The target is a bacterial VOC domain-containing protein: MSRQVFINLPIKNMARSQAFFKGLGFAFNPQFTNEQGACMVISENHSYAMLLVESFFQGFTKKPIADATKTTEVLVCLSCASRAEVDELVKKALAAGGTAPNPPQDHGFMYAHGFTDLDGHVWELMWMDPNAAPPQA

The starting design is a 77-residue minibinder: SIPEKQLRYMLEELKKDPNFNFGFFGLYFEMLEKKPNVDFEKLKEIVDEFKKGAKYKYLFDYIRDRLKAIEEKKKAQ

A model of the two together, with the target as the first chain:
Amino acid sequence: MSRQVFINLPIKNMARSQAFFKGLGFAFNPQFTNEQGACMVISENHSYAMLLVESFFQGFTKKPIADATKTTEVLVCLSCASRAEVDELVKKALAAGGTAPNPPQDHGFMYAHGFTDLDGHVWELMWMDPNAAPPQA
Amino acid sequence: SIPEKQLRYMLEELKKDPNFNFGFFGLYFEMLEKKPNVDFEKLKEIVDEFKKGAKYKYLFDYIRDRLKAIEEKKKAQ
Repeated sequence: MSRQVFINLPIKNMARSQAFFKGLGFAFNPQFTNEQGACMVISENHSYAMLLVESFFQGFTKKPIADATKTTEVLVCLSCASRAEVDELVKKALAAGGTAPNPPQDHGFMYAHGFTDLDGHVWELMWMDPNAAPPQA
Repeated sequence: SIPEKQLRYMLEELKKDPNFNFGFFGLYFEMLEKKPNVDFEKLKEIVDEFKKGAKYKYLFDYIRDRLKAIEEKKKAQ
């Protein structure tokens, strides 16, 4: 079965957000990307992040949109192919104006770090070495 | 085996810290789906061992159920 997931995240500025995530190396699906919503590919045919300007996002809910710079509602966790990819994505996020308030979690065979994007959404990045023993074998 | 040692480490961390990043278990399960010759019975025994002293037993039940589901999926392949 090939169930897909589309996570909708509110953003304040489309051009700013696209530039941020393109700077990290993410691709966007042009058929589902316009000035109101951008379809960021997490995993082709499997998972996507839909970046929706707040005015468009608000049309889907009667509740106030959460301010992710003040409150944490969701943590988006992405697997990476290597420890180096985790570090590189965080480095690129910082260069693009994001933040990385917490140090990396390094368990040897498992490694995680994270960043907040320009709208305050939390992105976690993690990697596991399938063939390495843990540090306290 | 490496998967058994990895599981013991992760379960020990989970017992020490309820805020241990549970996403690592997701990566672990995904790895197991791809890895040949995994002794799922032993992995389930390890989970049962750690559950005995655990404050949040339902987390260990979830992990055990995921191991069972992966084992069944691999047998159907």

The site combines a patch of the target's β-sheet (Cys77, Ser79, Met110 to Ala112, Glu124, Met126 to Met128) with loop residues Leu75, His107, Phe109 and the C-terminal stretch from Asp129 to Pro135. The binder's first helix lies along the loops, and its second crosses the sheet. All structures and outcomes here are computed, and none has been tested in the lab. Each step mutates the current lead, initially the starting design, and is compared with it.

## Step 1: Lys5→Leu / Lys35→Ser

Lys5, in the binder's first helix, rests against target Pro134, while binder loop residue Lys35 hydrogen-bonds to target Asn131. The double mutant ranks about level with the starting design and is not kept. Leu5 still meets Pro134, but Ser35 has no stable partner. The hydrogen bond may be worth little, although opposing effects of the two mutations could also cancel.

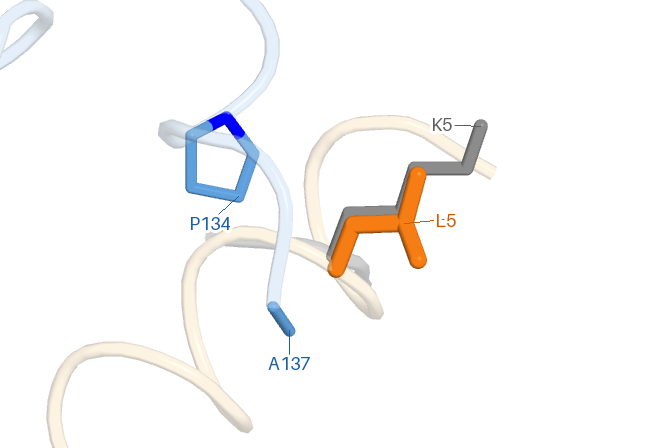
Lys5→Leu beside Pro134 and Ala137, with the old side chain in gray, the new one in orange and target residues in blue. In every panel, a dashed line is a polar contact in that particular model; some don't hold up in repeat predictions, and the text doesn't count them.

## Step 2: Leu27→Tyr

Leu27, in the second helix, lies on target strand residues Met126, Trp127 and Met128. Tyrosine here is predicted to impair binding, so leucine stays. The variant has no reliable placement on the target, leaving its contacts unknown. A long, rigid ring with a polar tip may fit this nonpolar spot less well.

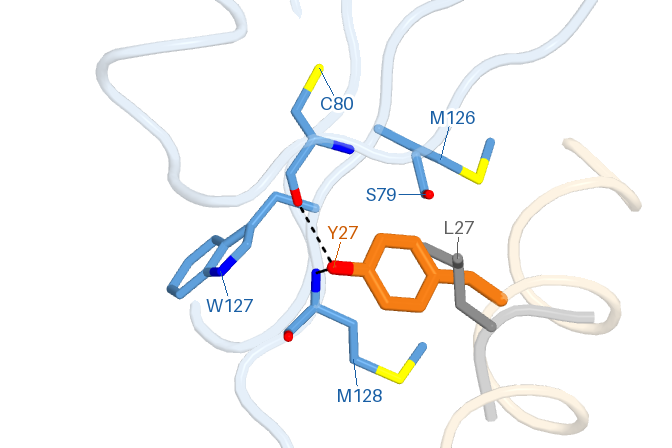
Leu27→Tyr with target Ser79, Cys80, Met126, Trp127 and Met128.

## Step 3: Lys5→Pro / Tyr9→Pro

Both positions are in the first helix. Lys5 touches target Pro134, and Tyr9 hydrogen-bonds to His107 while lying against it and Phe109, Met110, Pro134 and Pro135. This variant scores far below the current lead and is dropped. Its binding mode is uncertain. Proline lacks the backbone NH that a helix needs, so the pair probably distorts the helix in addition to removing the tyrosine ring.

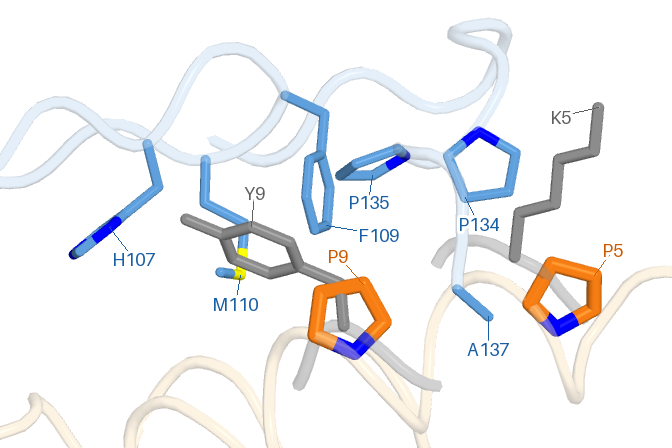
Tyr9→Pro and Lys5→Pro near target His107, Phe109, Met110, Pro134 and Pro135.

## Step 4: Glu13→Leu

Glu13, one turn beyond Tyr9, only grazes target His107. With leucine, predicted affinity rises, and the variant becomes the current lead. Leu13 settles against His107, likely because a nonpolar side chain can cover the ring without the cost of stripping water from a carboxylate. A hydrogen bond also appears between binder Asn21 and target Glu124 and may contribute.

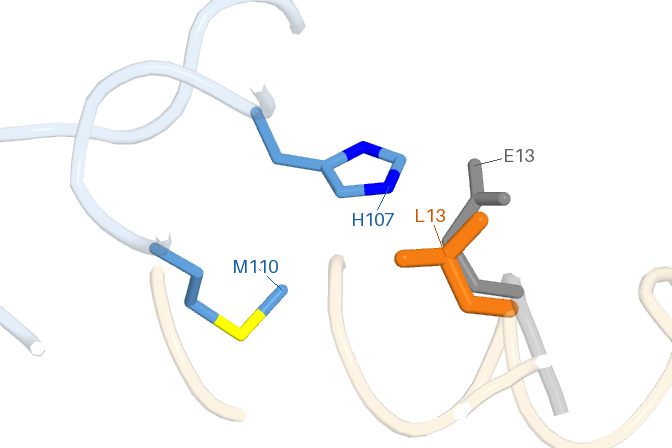
Glu13→Leu next to target His107 and Met110.

## Step 5: Lys35→Arg

Lys35 reaches from its loop to hydrogen-bond with target Asn131. Arginine leaves the ranking essentially unchanged, and lysine is retained. Arg35 keeps that bond and adds one to the backbone of Pro130. Hydrogen bonds at the edge of an interface compete with water, which may be why the addition brings no clear gain.

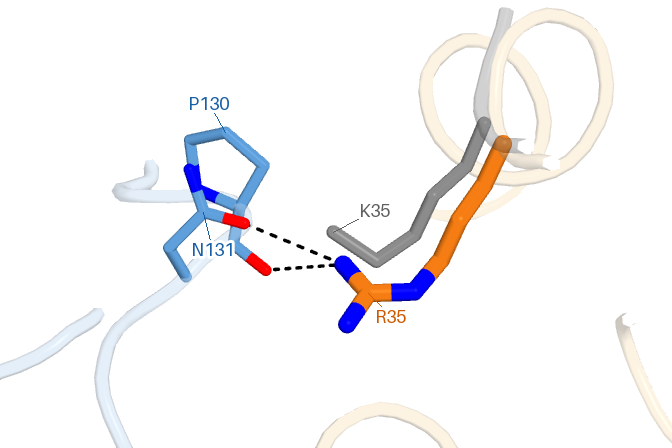
Arg replacing Lys35 beside target Pro130 and Asn131.

## Step 6: Ile2→Val

Ile2 sits at the start of the first helix, against Asn131 and Ala133 in the target's tail. The valine variant scores about the same and is set aside. The shorter side chain holds on to Asn131 but loses Ala133, suggesting that the latter contact adds little.

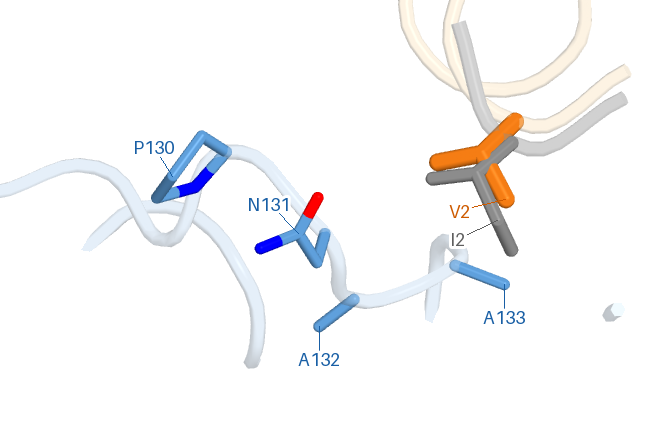
Ile2→Val along target residues Pro130 to Ala133.

## Step 7: Ile2→Phe / Gly23→Tyr

Ile2 contacts the target's tail at Asn131 and Ala133, and Gly23, in the second helix, makes only slight contact with Met126. The pair is expected to hurt binding severely and is discarded. No dependable complex emerges. Either ring could crowd the target, and the effects of the two cannot be separated.

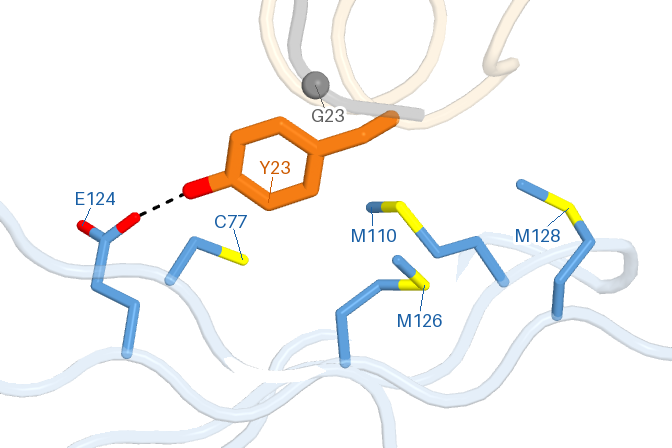
Gly23→Tyr with target Cys77, Met110, Glu124, Met126 and Met128.

## Step 8: Phe24→Trp

Phe24 projects from the second helix onto the sheet, touching target Met110, Tyr111, Ala112, Met126 and Met128. Tryptophan ranks higher and is carried forward with Leu13. It retains these partners and also reaches Trp127, so the larger ring system probably fills this mostly nonpolar surface more completely. The gain comes even though binder Asn21 loses its hydrogen bond to Glu124 and binder Leu27 loses contact with Trp127.

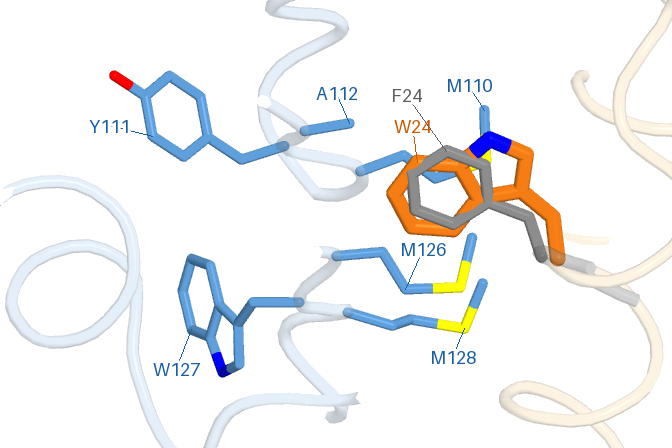
Phe24→Trp over target Met110, Tyr111, Ala112, Met126, Trp127 and Met128.

## Step 9: Gly23→Gln

Having no side chain, Gly23 just brushes target Met126. Glutamine makes no appreciable difference to predicted binding, so the current lead stands. Gln23 lies against Cys77 and Met126. There is evidently room for a flexible side chain here, though the added contact alone brings no clear benefit.

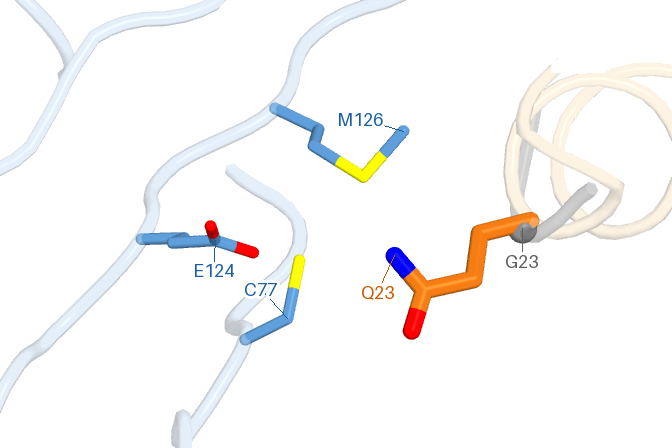
Gly23→Gln near target Cys77, Glu124 and Met126.

## Step 10: Leu13→Lys / Trp24→Tyr

Leu13 covers target His107, and Trp24 spans Met110 to Ala112 and Met126 to Met128. Predicted affinity falls sharply, and neither mutation is kept. Lys13 hardly reaches His107, while Tyr24 retains the methionines but loses Tyr111, Ala112 and Trp127. Elsewhere in the binder, Leu27 regains Trp127 and Ile2 loses a contact with Ala132. Reduced nonpolar coverage is a plausible cause, but how much comes from each position is unknown.

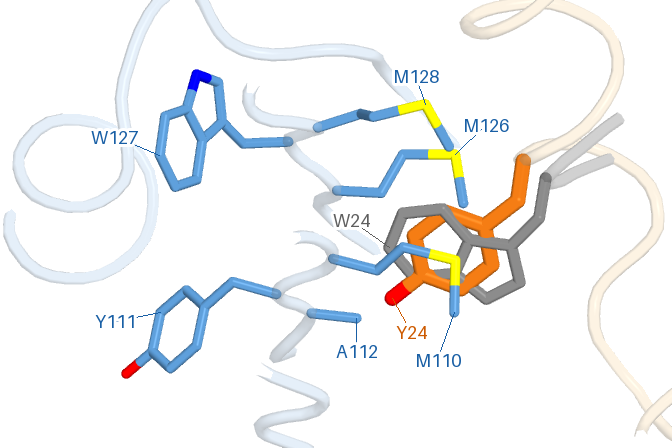
Trp24→Tyr facing target Met110 to Ala112 and Met126 to Met128.

## Step 11: Lys5→Ala

Lys5 leans on Pro134 in the target's tail. The alanine variant scores on a par with the current lead and is not adopted. Ala5 still touches Pro134, which suggests that the contact needs only the base of the side chain and that the charge matters little.

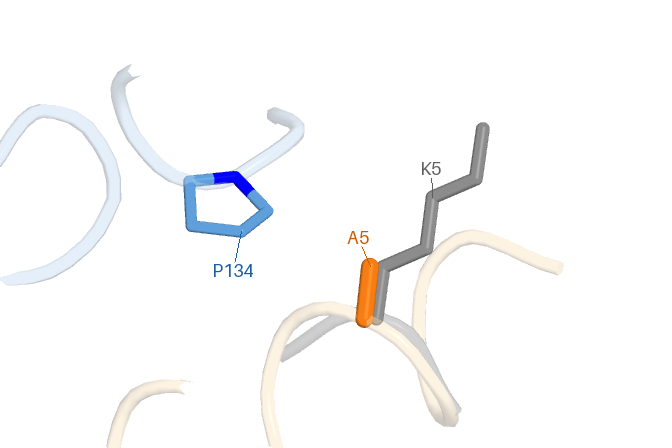
Lys5→Ala beside target Pro134.

## Step 12: Tyr9→Gln

Tyr9 sits among target His107, Phe109, Met110, Pro134 and Pro135, with a hydrogen bond to His107. Glutamine is predicted to impair binding greatly, and tyrosine remains. Gln9 hydrogen-bonds to the His107 backbone and touches Phe109 and Pro134, but no longer packs against His107, Met110 or Pro135. Binder Ile2 also slips off Ala132. Since a hydrogen bond survives, the likely loss is the broad aromatic surface between the two target loops.

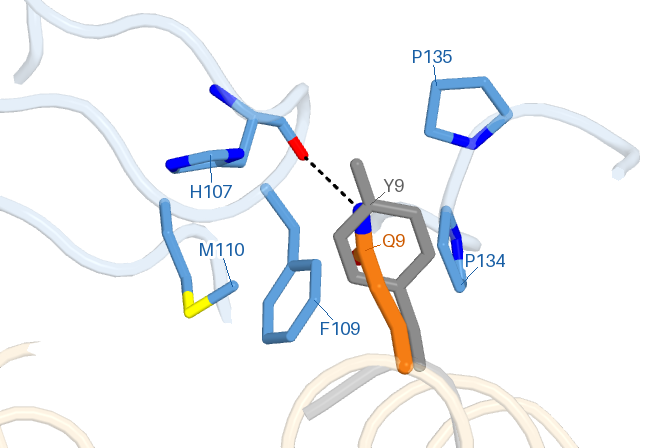
Tyr9→Gln among target His107, Phe109, Met110, Pro134 and Pro135.

## Step 13: Asn21→Arg / Gly23→Gln

Asn21, in the loop before the second helix, is now only marginally in contact with target Glu124 and Met126, and Gly23 skims Met126. Together the mutations are expected to help, and both join the current lead. Arg21 forms a salt bridge with Glu124, Gln23 rests on Met126, and binder Leu27 recovers Trp127. Gln23 alone was neutral on the same lead in step 9, which points to the long, positively charged arginine, though it may depend on Gln23 for its effect.

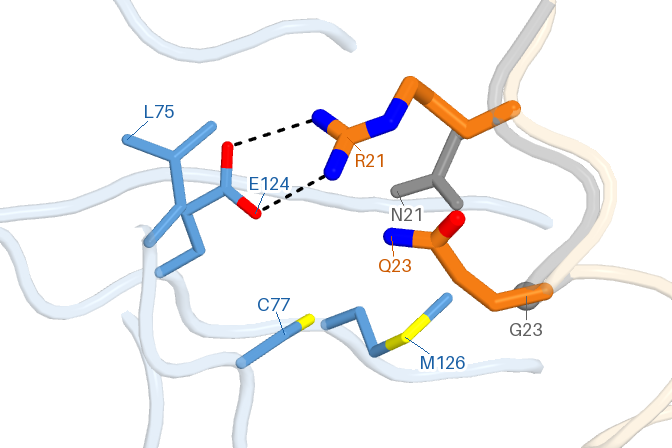
Asn21→Arg and Gly23→Gln with target Leu75, Cys77, Glu124 and Met126.

## Step 14: Trp24→Val

Trp24 bridges the target strands carrying Met110 to Ala112 and Met126 to Met128. With valine, the design ranks far lower and is rejected. Val24 reaches only Met110, and binder Phe20 loses its own contact with that residue. Valine is nonpolar but apparently much too small to cover the patch, and it is also a weaker helix former.

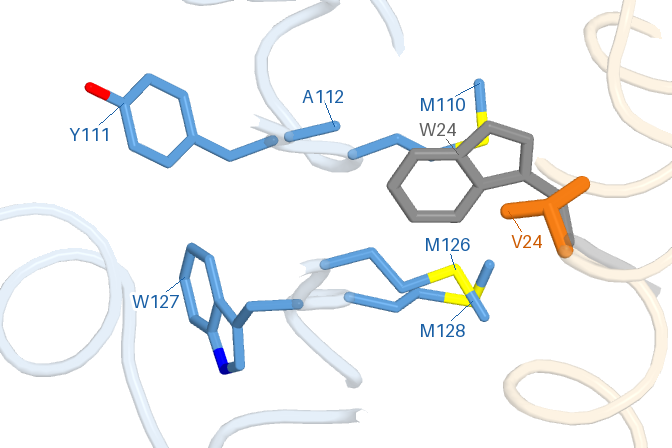
Trp24→Val above target Met110, Tyr111, Ala112, Met126, Trp127 and Met128.

## Step 15: Gln6→Ile / Phe20→Thr

Gln6, in the first helix, hydrogen-bonds to the backbone of target Asp129 and Ala132 and lies against Phe109 and Pro134. Binder loop residue Phe20 touches Met110. The double mutant scores well below the current lead, a large drop, and is abandoned.

Ile6 contacts Phe109, Met128 and Pro134 but has no side-chain group for hydrogen bonding, and Thr20 makes no lasting contact. Binder Tyr9 also loses both its hydrogen bond and its packing with His107, and binder Met10 loses Met110. The first helix seems to sit differently, and either mutation could be responsible.

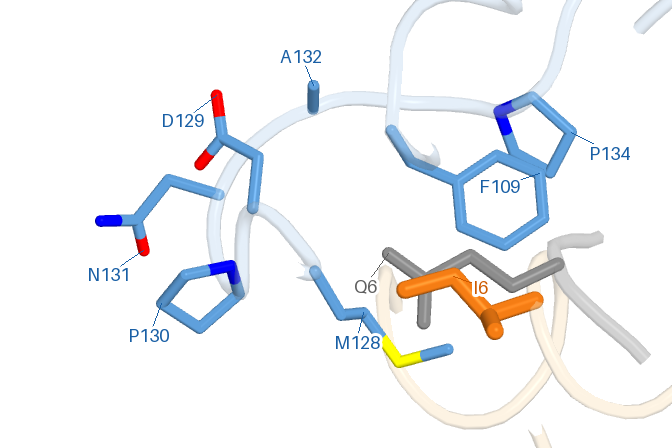
Gln6→Ile near target Phe109, Met128, Asp129, Ala132 and Pro134.

## Step 16: Lys5→Ala

Lys5 still contacts target Pro134 in the current lead, which now includes Arg21 and Gln23. Predicted affinity holds roughly steady with alanine, and lysine is left in place. Ala5 keeps Pro134, while binder Ile2 loses Ala132 and Ala133. As in step 6, the contacts at this tip of the helix appear to count for little.

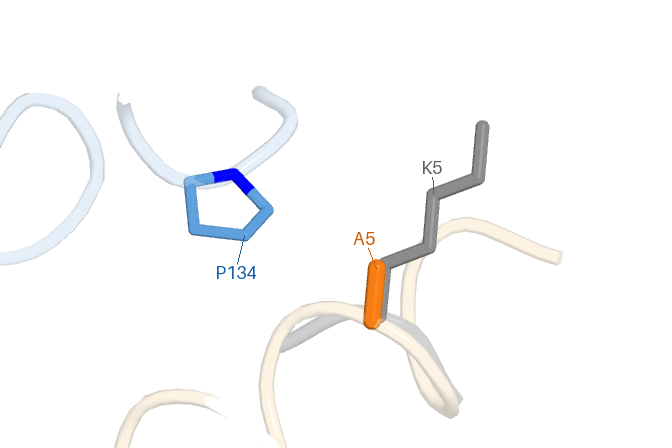
Lys5→Ala against target Pro134.

## The final design

The best design is the one from step 13: SIPEKQLRYMLELLKKDPNFRFQWFGLYFEMLEKKPNVDFEKLKEIVDEFKKGAKYKYLFDYIRDRLKAIEEKKKAQ

It carries Glu13→Leu / Asn21→Arg / Gly23→Gln / Phe24→Trp, ranks far higher than the starting design, and has a confidently predicted interface.

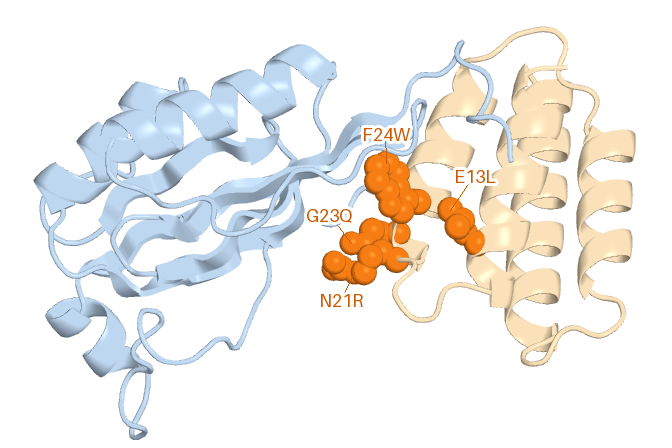
The final complex, with the target in pale blue, the binder in pale orange and the side chains that differ from the start as orange spheres.

## What this target wants

The predictions favor large aromatic side chains at two binder positions. At 24, tryptophan suits the sheet around target Met110 and Met126 to Met128 better than phenylalanine, and valine does far worse. At 9, tyrosine fits between the His107 loop and the prolines of the tail, where glutamine is a poor substitute. Around these, the predictions favor leucine at 13 against His107, leucine over tyrosine at 27, and arginine at 21 opposite Glu124, tested only together with Gln23.

Gln6, with its bonds to the target backbone, and Phe20 on Met110 look worth keeping, although they were only replaced as a pair. Binder Met10, Tyr28 and Met31 also contact the target but were never varied. Position 5 accepts alanine, and conservative changes at 2 and 35 make little difference. The models argue against prolines within the first helix, shrinking the aromatic side chains at 9 and 24, pairing Lys13 with Tyr24, and adding rings at 2 and 23 together.